# Fitting a helical minibinder to ribosomal protein bS6

The site on bacterial small ribosomal subunit protein bS6 posed a mixed chemical problem. Its strands presented nonpolar and aromatic side chains among charged ones, and an adjoining loop exposed polar backbone groups. A binder had to cover the greasy surface without leaving polar atoms stripped of water and unpartnered.

Target sequence: MPLYETMLIARQDLSPAQVDELAAGYAKIITDGDGTVLKTDNWGLKTLGYRIQKNKKGHYVLFNFDTQSPALLEMERLMRLSEDVLRYISVKVDAFAVEEEEPETTDEKKEAA

Starting binder, 87 residues: GIKKKLKRIKKIWKEYAKINGISPSGVEKFLKMSEKELDKLNVRVEFEKVRAEKKGYSKRRRRSYKLAVELVGLALEVIKEKKKEAQ

Here is the predicted structure of the unmutated complex.
């Protein structure tokens, strides 16, 4: 089964409860699609290195999923439509090791995207 | 201005490339990235910067992600300014 790390930045003016609800909603999409949510990790409100529209901060949420791509793609579709989600990305991984790879150029990141 | 931001990108890229052991010429490919590609990269580098701080990565690695965040931010500003001039 494919493993994914999904990184989500939510707009700063959400309450912690609203962020938890948002995260739970996306997790439910994965489980409804017969996937497994291995981790939901709310890193809290963090200062953005670059402002996203009006937001100088954002809520950082990390997910680890064990799921087939259709469920992931549906979740991402809803994230794209959400007014509460500023940015998101999902990256296919071999394991949940979050080892820092050798520092890479932006060119290498093009290939990984 | 756009020219000032491009000069800063090239300056930051020199340090970034040196830290990562890569060619300075990679900046040309970086400057050709689309807004959509840069938005995705922004999320990734923002998370990696925070992860490096949380996990106590080496000073060199933390610096690399800090520079990456700054580079992507400046590139996005350049694109936005080019769009304003095209209006």
């Amino acid at each position: 089964m494919p493993l994914y790390e999904t990184m989500l930045i939510a707009r700063q003016d959400l309450s912690p409860a609203q962020v938890d609800e948002l995260a739970a909603g996306y997790a439910k999409i994965i489980t409804d699609g017969d996937g497994t949510v291995l981790k939901t990790d709310n890193w809290g409100l963090k200062t953005l290195g670059y402002r996203i529209q009006k937001n100088k901060k954002g809520h950082y949420v990390l997910f680890n999923f064990d799921t087939q791509s259709p469920a992931l793609l549906e979740m991402e579709r809803l994230m794209r439509l959400s007014e509460d989600v500023l940015r998101y990305i999902s990256v296919k991984v071999d394991a949940f090791a979050v080892e820092e790879e050798e520092p890479e150029t932006t060119d290498e990141k093009k290939e990984a995207a | 201005g756009i020219k000032k931001k491009l000069k800063r990108i090239k300056k930051i890229w020199k340090e970034y490339a040196k830290i990562n052991g890569i060619s300075p010429s990679g900046v040309e490919k970086f400057l050709k990235m689309s807004e959509k590609e840069l938005d995705k990269l922004n999320v990734r580098v923002e998370f990696e910067k925070v992860r490096a701080e949380k996990k106590g990565y080496s000073k060199r690695r933390r610096r690399s992600y800090k520079l990456a965040v700054e580079l992507v931010g400046l590139a996005l500003e350049v694109i936005k300014e080019k769009k304003k001039e095209a209006q």

All structures and binding effects described here were computed with a model, not measured. Each step made one or more substitutions in the parent, the best binder up to that point, and was compared with it.

## Helix 3 and its surroundings

Step 1 combined p.Met33Trp, p.Glu46Trp and p.Leu76Tyr. Met33, in a binder loop, had grazed target Lys110, and Leu76 in helix 4 had rested on target Tyr50. Glu46 in helix 3 had lain against the target's Leu48 and Tyr60, hydrogen-bonding to Tyr60 and to the backbone of Gly49 and Tyr50. Predicted binding was reduced, and the parent was kept. The model could not place the variant reliably. Losing the glutamate's hydrogen bonds may have mattered, but any of the larger rings could have contributed.

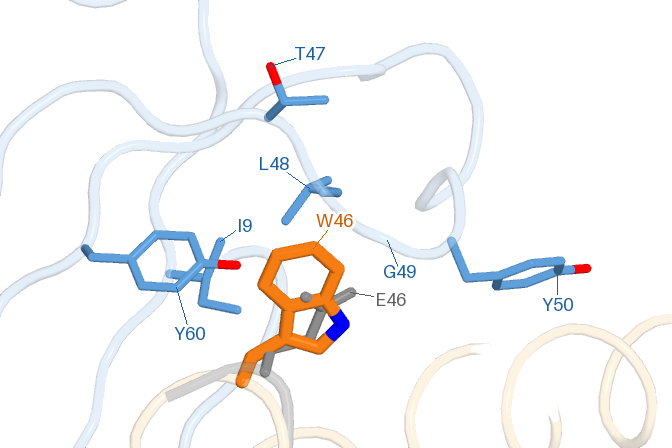
The p.Glu46Trp variant is overlaid on the parent's pose near target Leu48, Gly49, Tyr50 and Tyr60, with the old side chain gray, the new one orange and target residues blue. Dashes in these pictures mark polar contacts in a single prediction; a bond that most other predictions lack is treated as absent in the text.

Step 2 made p.Asn20Leu in helix 1, where the asparagine had no lasting contact with the target. Predicted binding was essentially unchanged, so the parent stayed. The binder settled differently, but leucine also remained clear of the target, which probably explained the indifference.

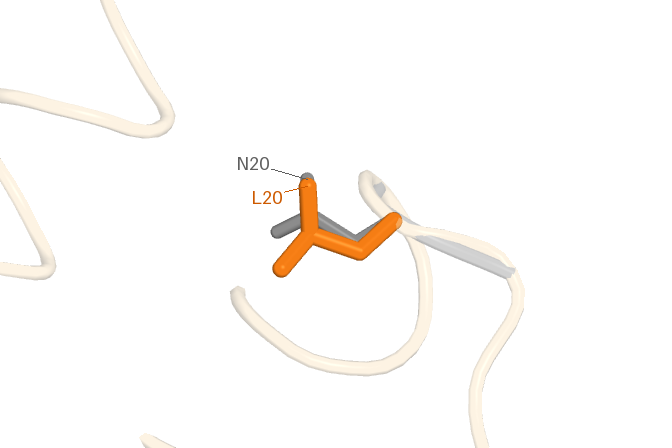
The p.Asn20Leu site is shown with the parent overlaid on the new pose and no target residue close enough to draw.

Step 3 brought together p.Tyr16Phe, p.Leu41Ile and p.Val50Ala. Tyr16 in helix 1 had brushed target Thr106. In helix 3, Leu41 had leaned on that same threonine, and Val50 on target Trp43 and Tyr60. The variant scored about level with the parent and was set aside. In an altered pose, Phe16 and Ile41 let go of the target, while Ala50 kept both aromatic partners and reached target Lys46. The Thr106 contacts therefore seemed dispensable.

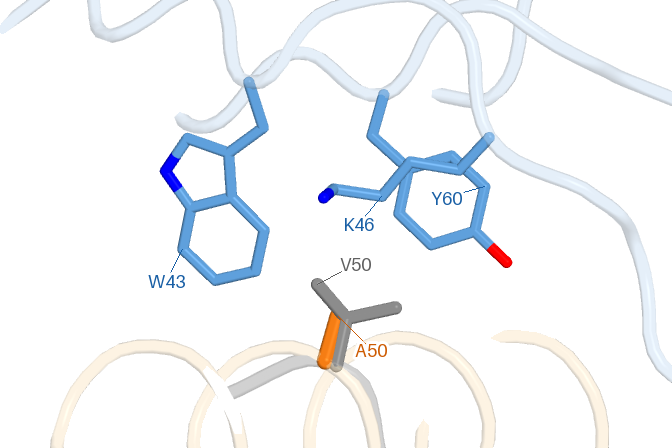
The p.Val50Ala substitution is shown with target Trp43, Lys46 and Tyr60.

Step 4 introduced p.Phe30Tyr, p.Leu41Arg and p.Phe47Trp. Phe30 in helix 2 had made no consistent target contact, and Leu41 had touched target Thr106. Phe47 in helix 3 had nestled among the target's Met7, Leu8, Ile9, Trp43, Tyr60, Val61 and Leu62. Computed binding went down sharply, and the variant was dropped. No dependable arrangement of the complex emerged. Tryptophan may have been too large for the phenylalanine's niche, although the other substitutions could not be cleared of blame.

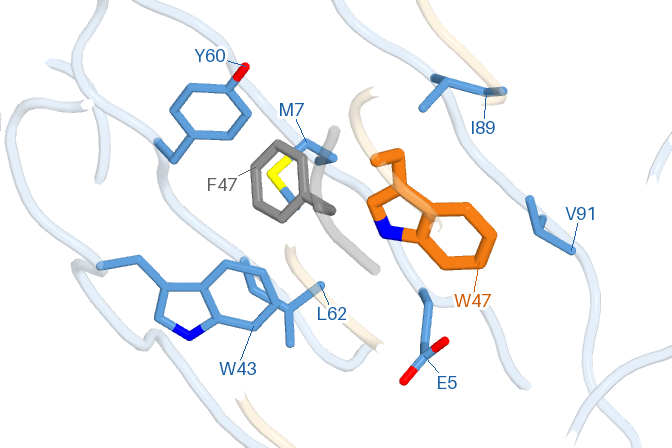
The p.Phe47Trp substitution is shown among target residues including Met7, Trp43, Tyr60 and Leu62.

Step 5 made p.Lys80Gly in helix 4, removing a side chain that had only skimmed target Tyr50. The modelled interface was about as good as before, and the parent remained. The pose moved and the contact vanished, suggesting that so light a touch had contributed little.

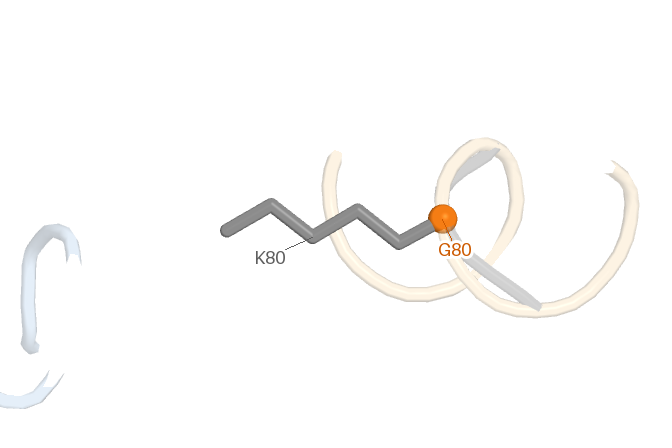
The p.Lys80Gly site is shown with the parent overlaid on the new pose and no target residue within drawing range.

## The face of the target's strands

Step 6 applied p.Phe47Gly alone, at the binder residue surrounded by target strand residues such as Met7, Ile9, Trp43 and Tyr60. The variant was a far poorer predicted binder and was discarded. Its position on the target became uncertain. This isolated change marked Phe47 as a likely anchor: glycine would leave the nonpolar patch uncovered and might also loosen the helix.

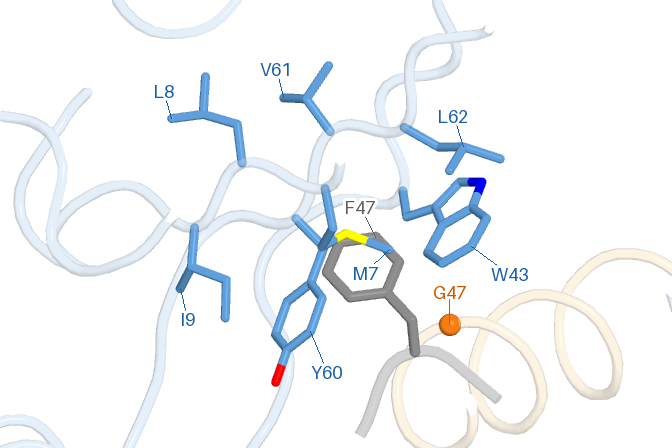
The p.Phe47Gly substitution is shown with target Met7, Leu8, Ile9, Trp43, Tyr60, Val61 and Leu62.

Step 7 paired p.Phe47Val, at that same patch, with p.Tyr65Ile and p.Val69Thr in helix 4. Tyr65 had not engaged the target consistently, whereas Val69 had sat against target Gly49. The variant scored far below the parent, which was retained. Again the model found no trustworthy placement. Valine was plausibly too short to replace the ring, though its effect was not isolated.

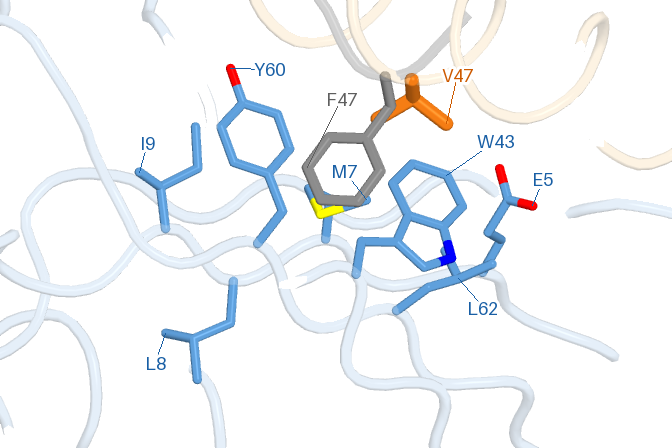
The p.Phe47Val substitution is shown with target residues including Met7, Ile9, Trp43 and Tyr60.

## The target loop and the binder's periphery

Step 8 made p.Asn42Phe in helix 3, where asparagine had lightly touched Tyr50 and Ile52 of the target loop. The modelled interface improved, and this variant became the parent. Phe42 lay against the target's Leu48, Gly49, Tyr50 and Ile52, while binder Glu46 lost its contact with Leu48 as the pose adjusted. An aromatic ring probably covered this largely nonpolar stretch better than a small amide could.

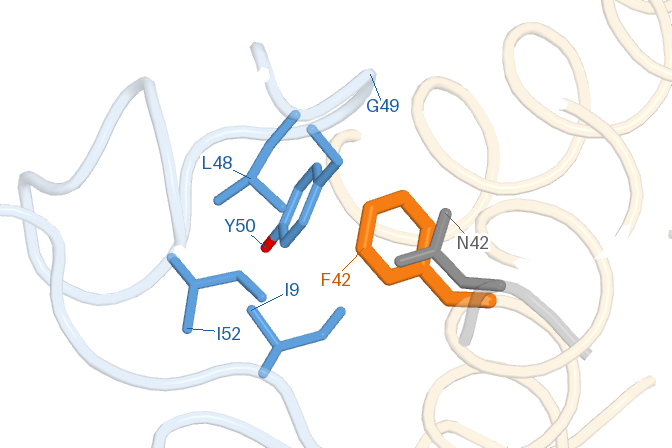
The p.Asn42Phe substitution is shown with target Ile9, Leu48, Gly49, Tyr50 and Ile52.

Step 9 made p.Val50Ser, replacing a binder valine that now met target Trp43, Lys46 and Tyr60. Computed binding went down, so valine stayed. Serine kept Trp43 and Lys46 but lost Tyr60. Because the similarly small alanine had been tolerated in step 3, albeit with other changes and on an earlier parent, polarity seemed a likelier cause than size.

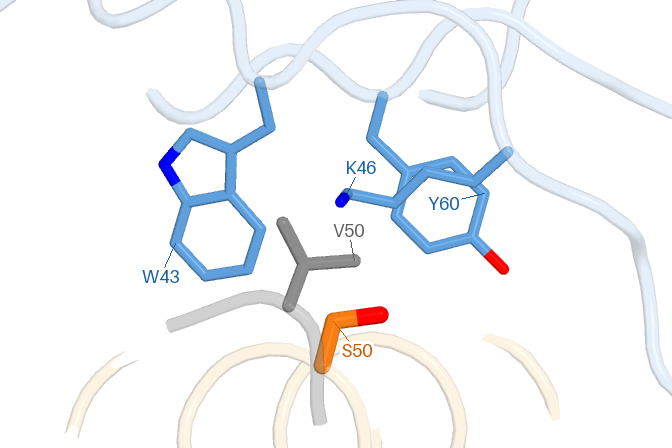
The p.Val50Ser substitution is shown beside target Trp43, Lys46 and Tyr60.

Step 10 made p.Ile19Leu at a helix 1 position with no persistent target partner. Predicted binding hardly moved, and the substitution was not kept. Leucine found no partner either. The binder repositioned and its Val43 reached target Ile9, without evident benefit.

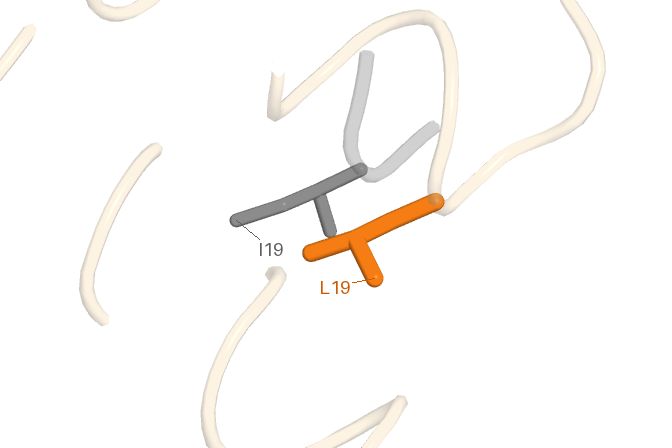
The p.Ile19Leu site is shown, with no target residue near enough to include.

Step 11 combined p.Val43Gly, p.Lys55Arg and p.Lys80Arg. In helix 3, Val43 had fitted against target Met7, Arg87, Tyr88 and Ile89, and Lys55 had formed a salt bridge and a backbone hydrogen bond with target Glu99. Lys80 had glanced off target Tyr50. The modelled interface deteriorated severely, and the parent stood. The variant could not be positioned with any certainty. Since both arginines preserved charge, removing the well-enclosed valine was the likeliest cause, though it was never tried alone.

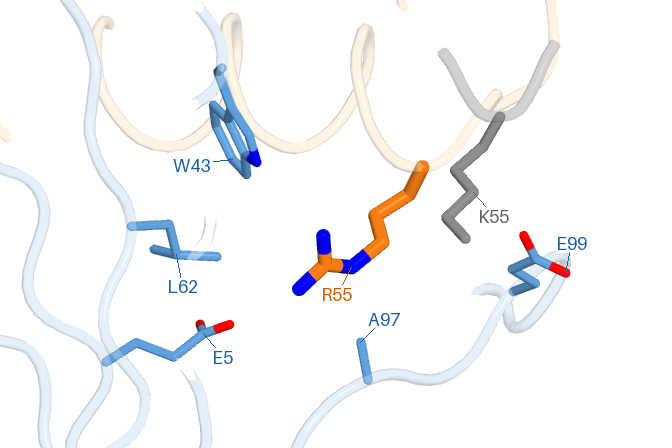
The p.Lys55Arg substitution is shown with target Glu5, Trp43, Leu62, Ala97 and Glu99.

## Helix 4 and the polar contacts of helix 3

Step 12 made p.Val69Lys in helix 4, where valine by now had only faint contact with target Gly49. The variant was a better predicted binder and became the parent. Lys69 lay along Gly49 and hydrogen-bonded to the backbone of target Thr47. Its length and terminal amine probably let it reach a carbonyl that valine could not use.

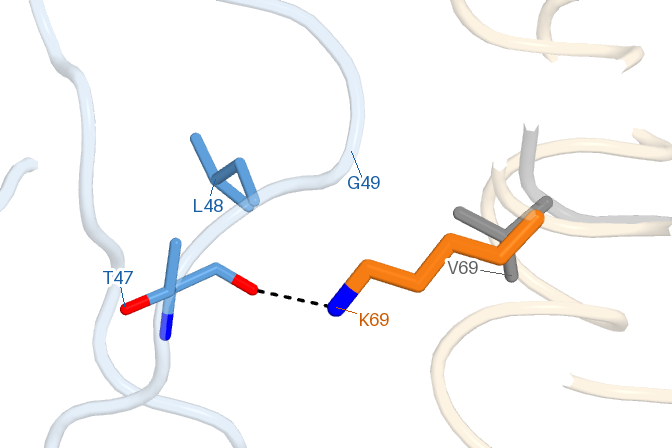
The p.Val69Lys substitution is shown with target Thr47, Leu48 and Gly49.

Step 13 made p.Arg60Lys, also in helix 4, where the arginine had held no regular target contact. Predicted binding stayed much the same, and the parent was kept. Lysine was equally unengaged and carried the same charge, so presumably little changed for the target.

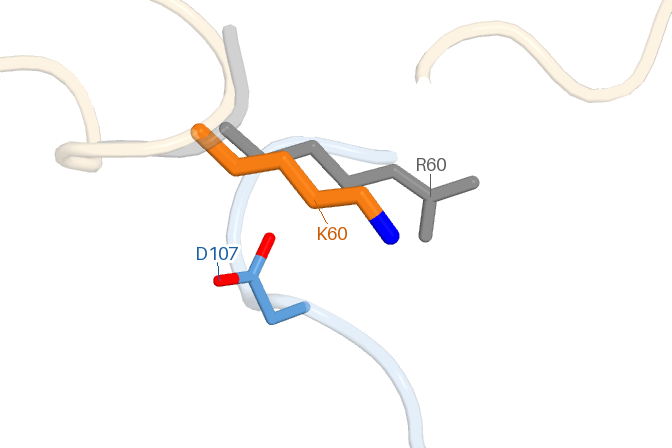
The p.Arg60Lys substitution is shown near target Asp107.

Step 14 made p.Asp39Gly in helix 3, where aspartate had rested against target Arg87 in a salt bridge. The variant scored below the parent and was not carried forward. Glycine no longer reached the target. The lost charge pair was the natural explanation, although added backbone flexibility may have contributed.

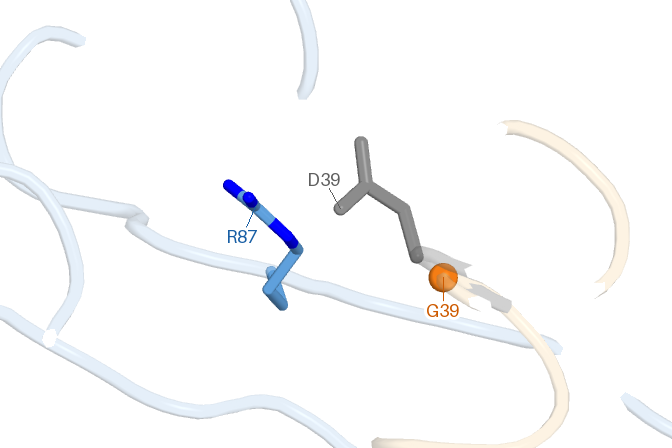
The p.Asp39Gly substitution is shown with target Arg87.

Step 15 joined p.Glu46Asn, p.Val50Ile and p.Gly73Val. Binder Glu46 had hydrogen-bonded to target Tyr60 and the Gly49 backbone, and Val50 had contacted target Trp43, Lys46 and Tyr60. Gly73 in helix 4 had just reached target Gly49 and Tyr50. Computed binding went up, and all three substitutions entered the parent. Asn46 kept the Tyr60 bond but not the backbone one, Ile50 kept valine's partners, and Val73 settled against target Tyr50.

In the adjusted pose, binder Lys69 gained a hydrogen bond to the target Leu48 backbone. Binder Phe42 left target Gly49, and binder Arg51 and Lys54 left target Trp43. Added nonpolar surface may have outweighed these losses, but no single substitution could be credited.

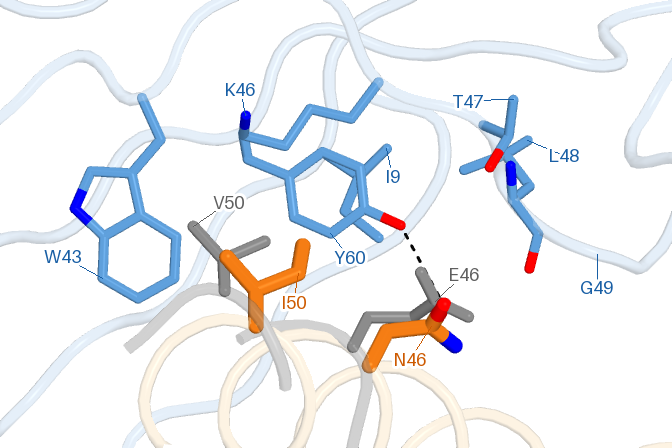
The p.Glu46Asn and p.Val50Ile substitutions are shown with target residues including Trp43, Lys46, Gly49 and Tyr60.

Step 16 made p.Val73Phe, enlarging the binder side chain that rested on target Tyr50. Predicted binding was greatly reduced, and valine was retained. Phe73 still met Tyr50, but the binder moved: its Asn46 gained a hydrogen bond to the target Leu48 backbone, and its Val43 lost target Ile9. The ring may have pushed the helices out of their preferred fit, though the contacts alone did not explain so large a drop.

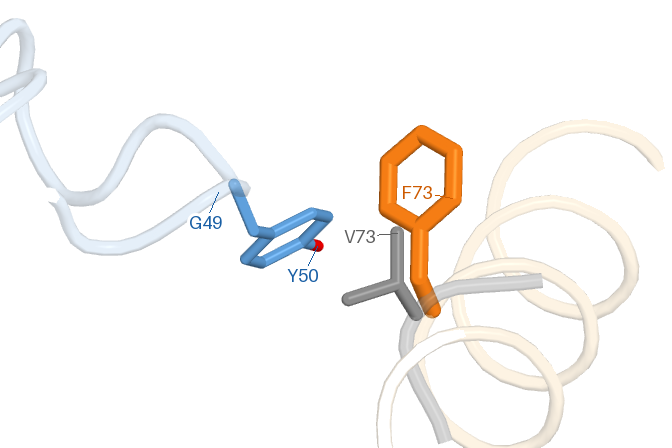
The p.Val73Phe substitution is shown with target Gly49 and Tyr50.

## What the site wanted from a binder

The best design was the step 15 variant, carrying p.Asn42Phe, p.Glu46Asn, p.Val50Ile, p.Val69Lys and p.Gly73Val. It scored far above the starting binder, and its interface was predicted with confidence.

Final binder: GIKKKLKRIKKIWKEYAKINGISPSGVEKFLKMSEKELDKLFVRVNFEKIRAEKKGYSKRRRRSYKLAKELVVLALEVIKEKKKEAQ

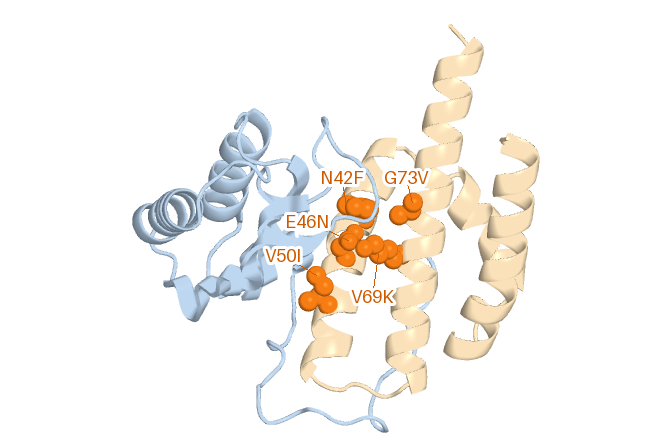
The whole final complex is shown with the target pale blue, the binder pale orange and side chains that differ from the start as orange spheres.

The predictions favored a nonpolar core on binder helix 3. Phe47 covered the target's strands, Val43 sat by target Met7 and Ile89, and a nonpolar residue at binder position 50 met target Trp43 and Tyr60. The target loop suited an aromatic ring at binder position 42 and a compact side chain such as valine at 73, with binder Leu76 and Glu77 also contacting target Tyr50.

Around that core, the predictions favored well-placed polar groups: binder Asp39 opposite target Arg87, a hydrogen-bonding residue at binder position 46 for target Tyr60, and binder Lys69 reaching the loop backbone. Binder Arg51 also paired with target Glu5, though it was never varied.

The predictions disfavored glycine at binder positions 39 and 47, serine at 50 and phenylalanine at 73. Evidence from combined substitutions also cautioned against glycine at 43, tryptophan at 46, and valine or tryptophan at 47. Changes at binder positions with little or no target contact, such as 19, 20, 60 and 80, offered no clear predicted gain.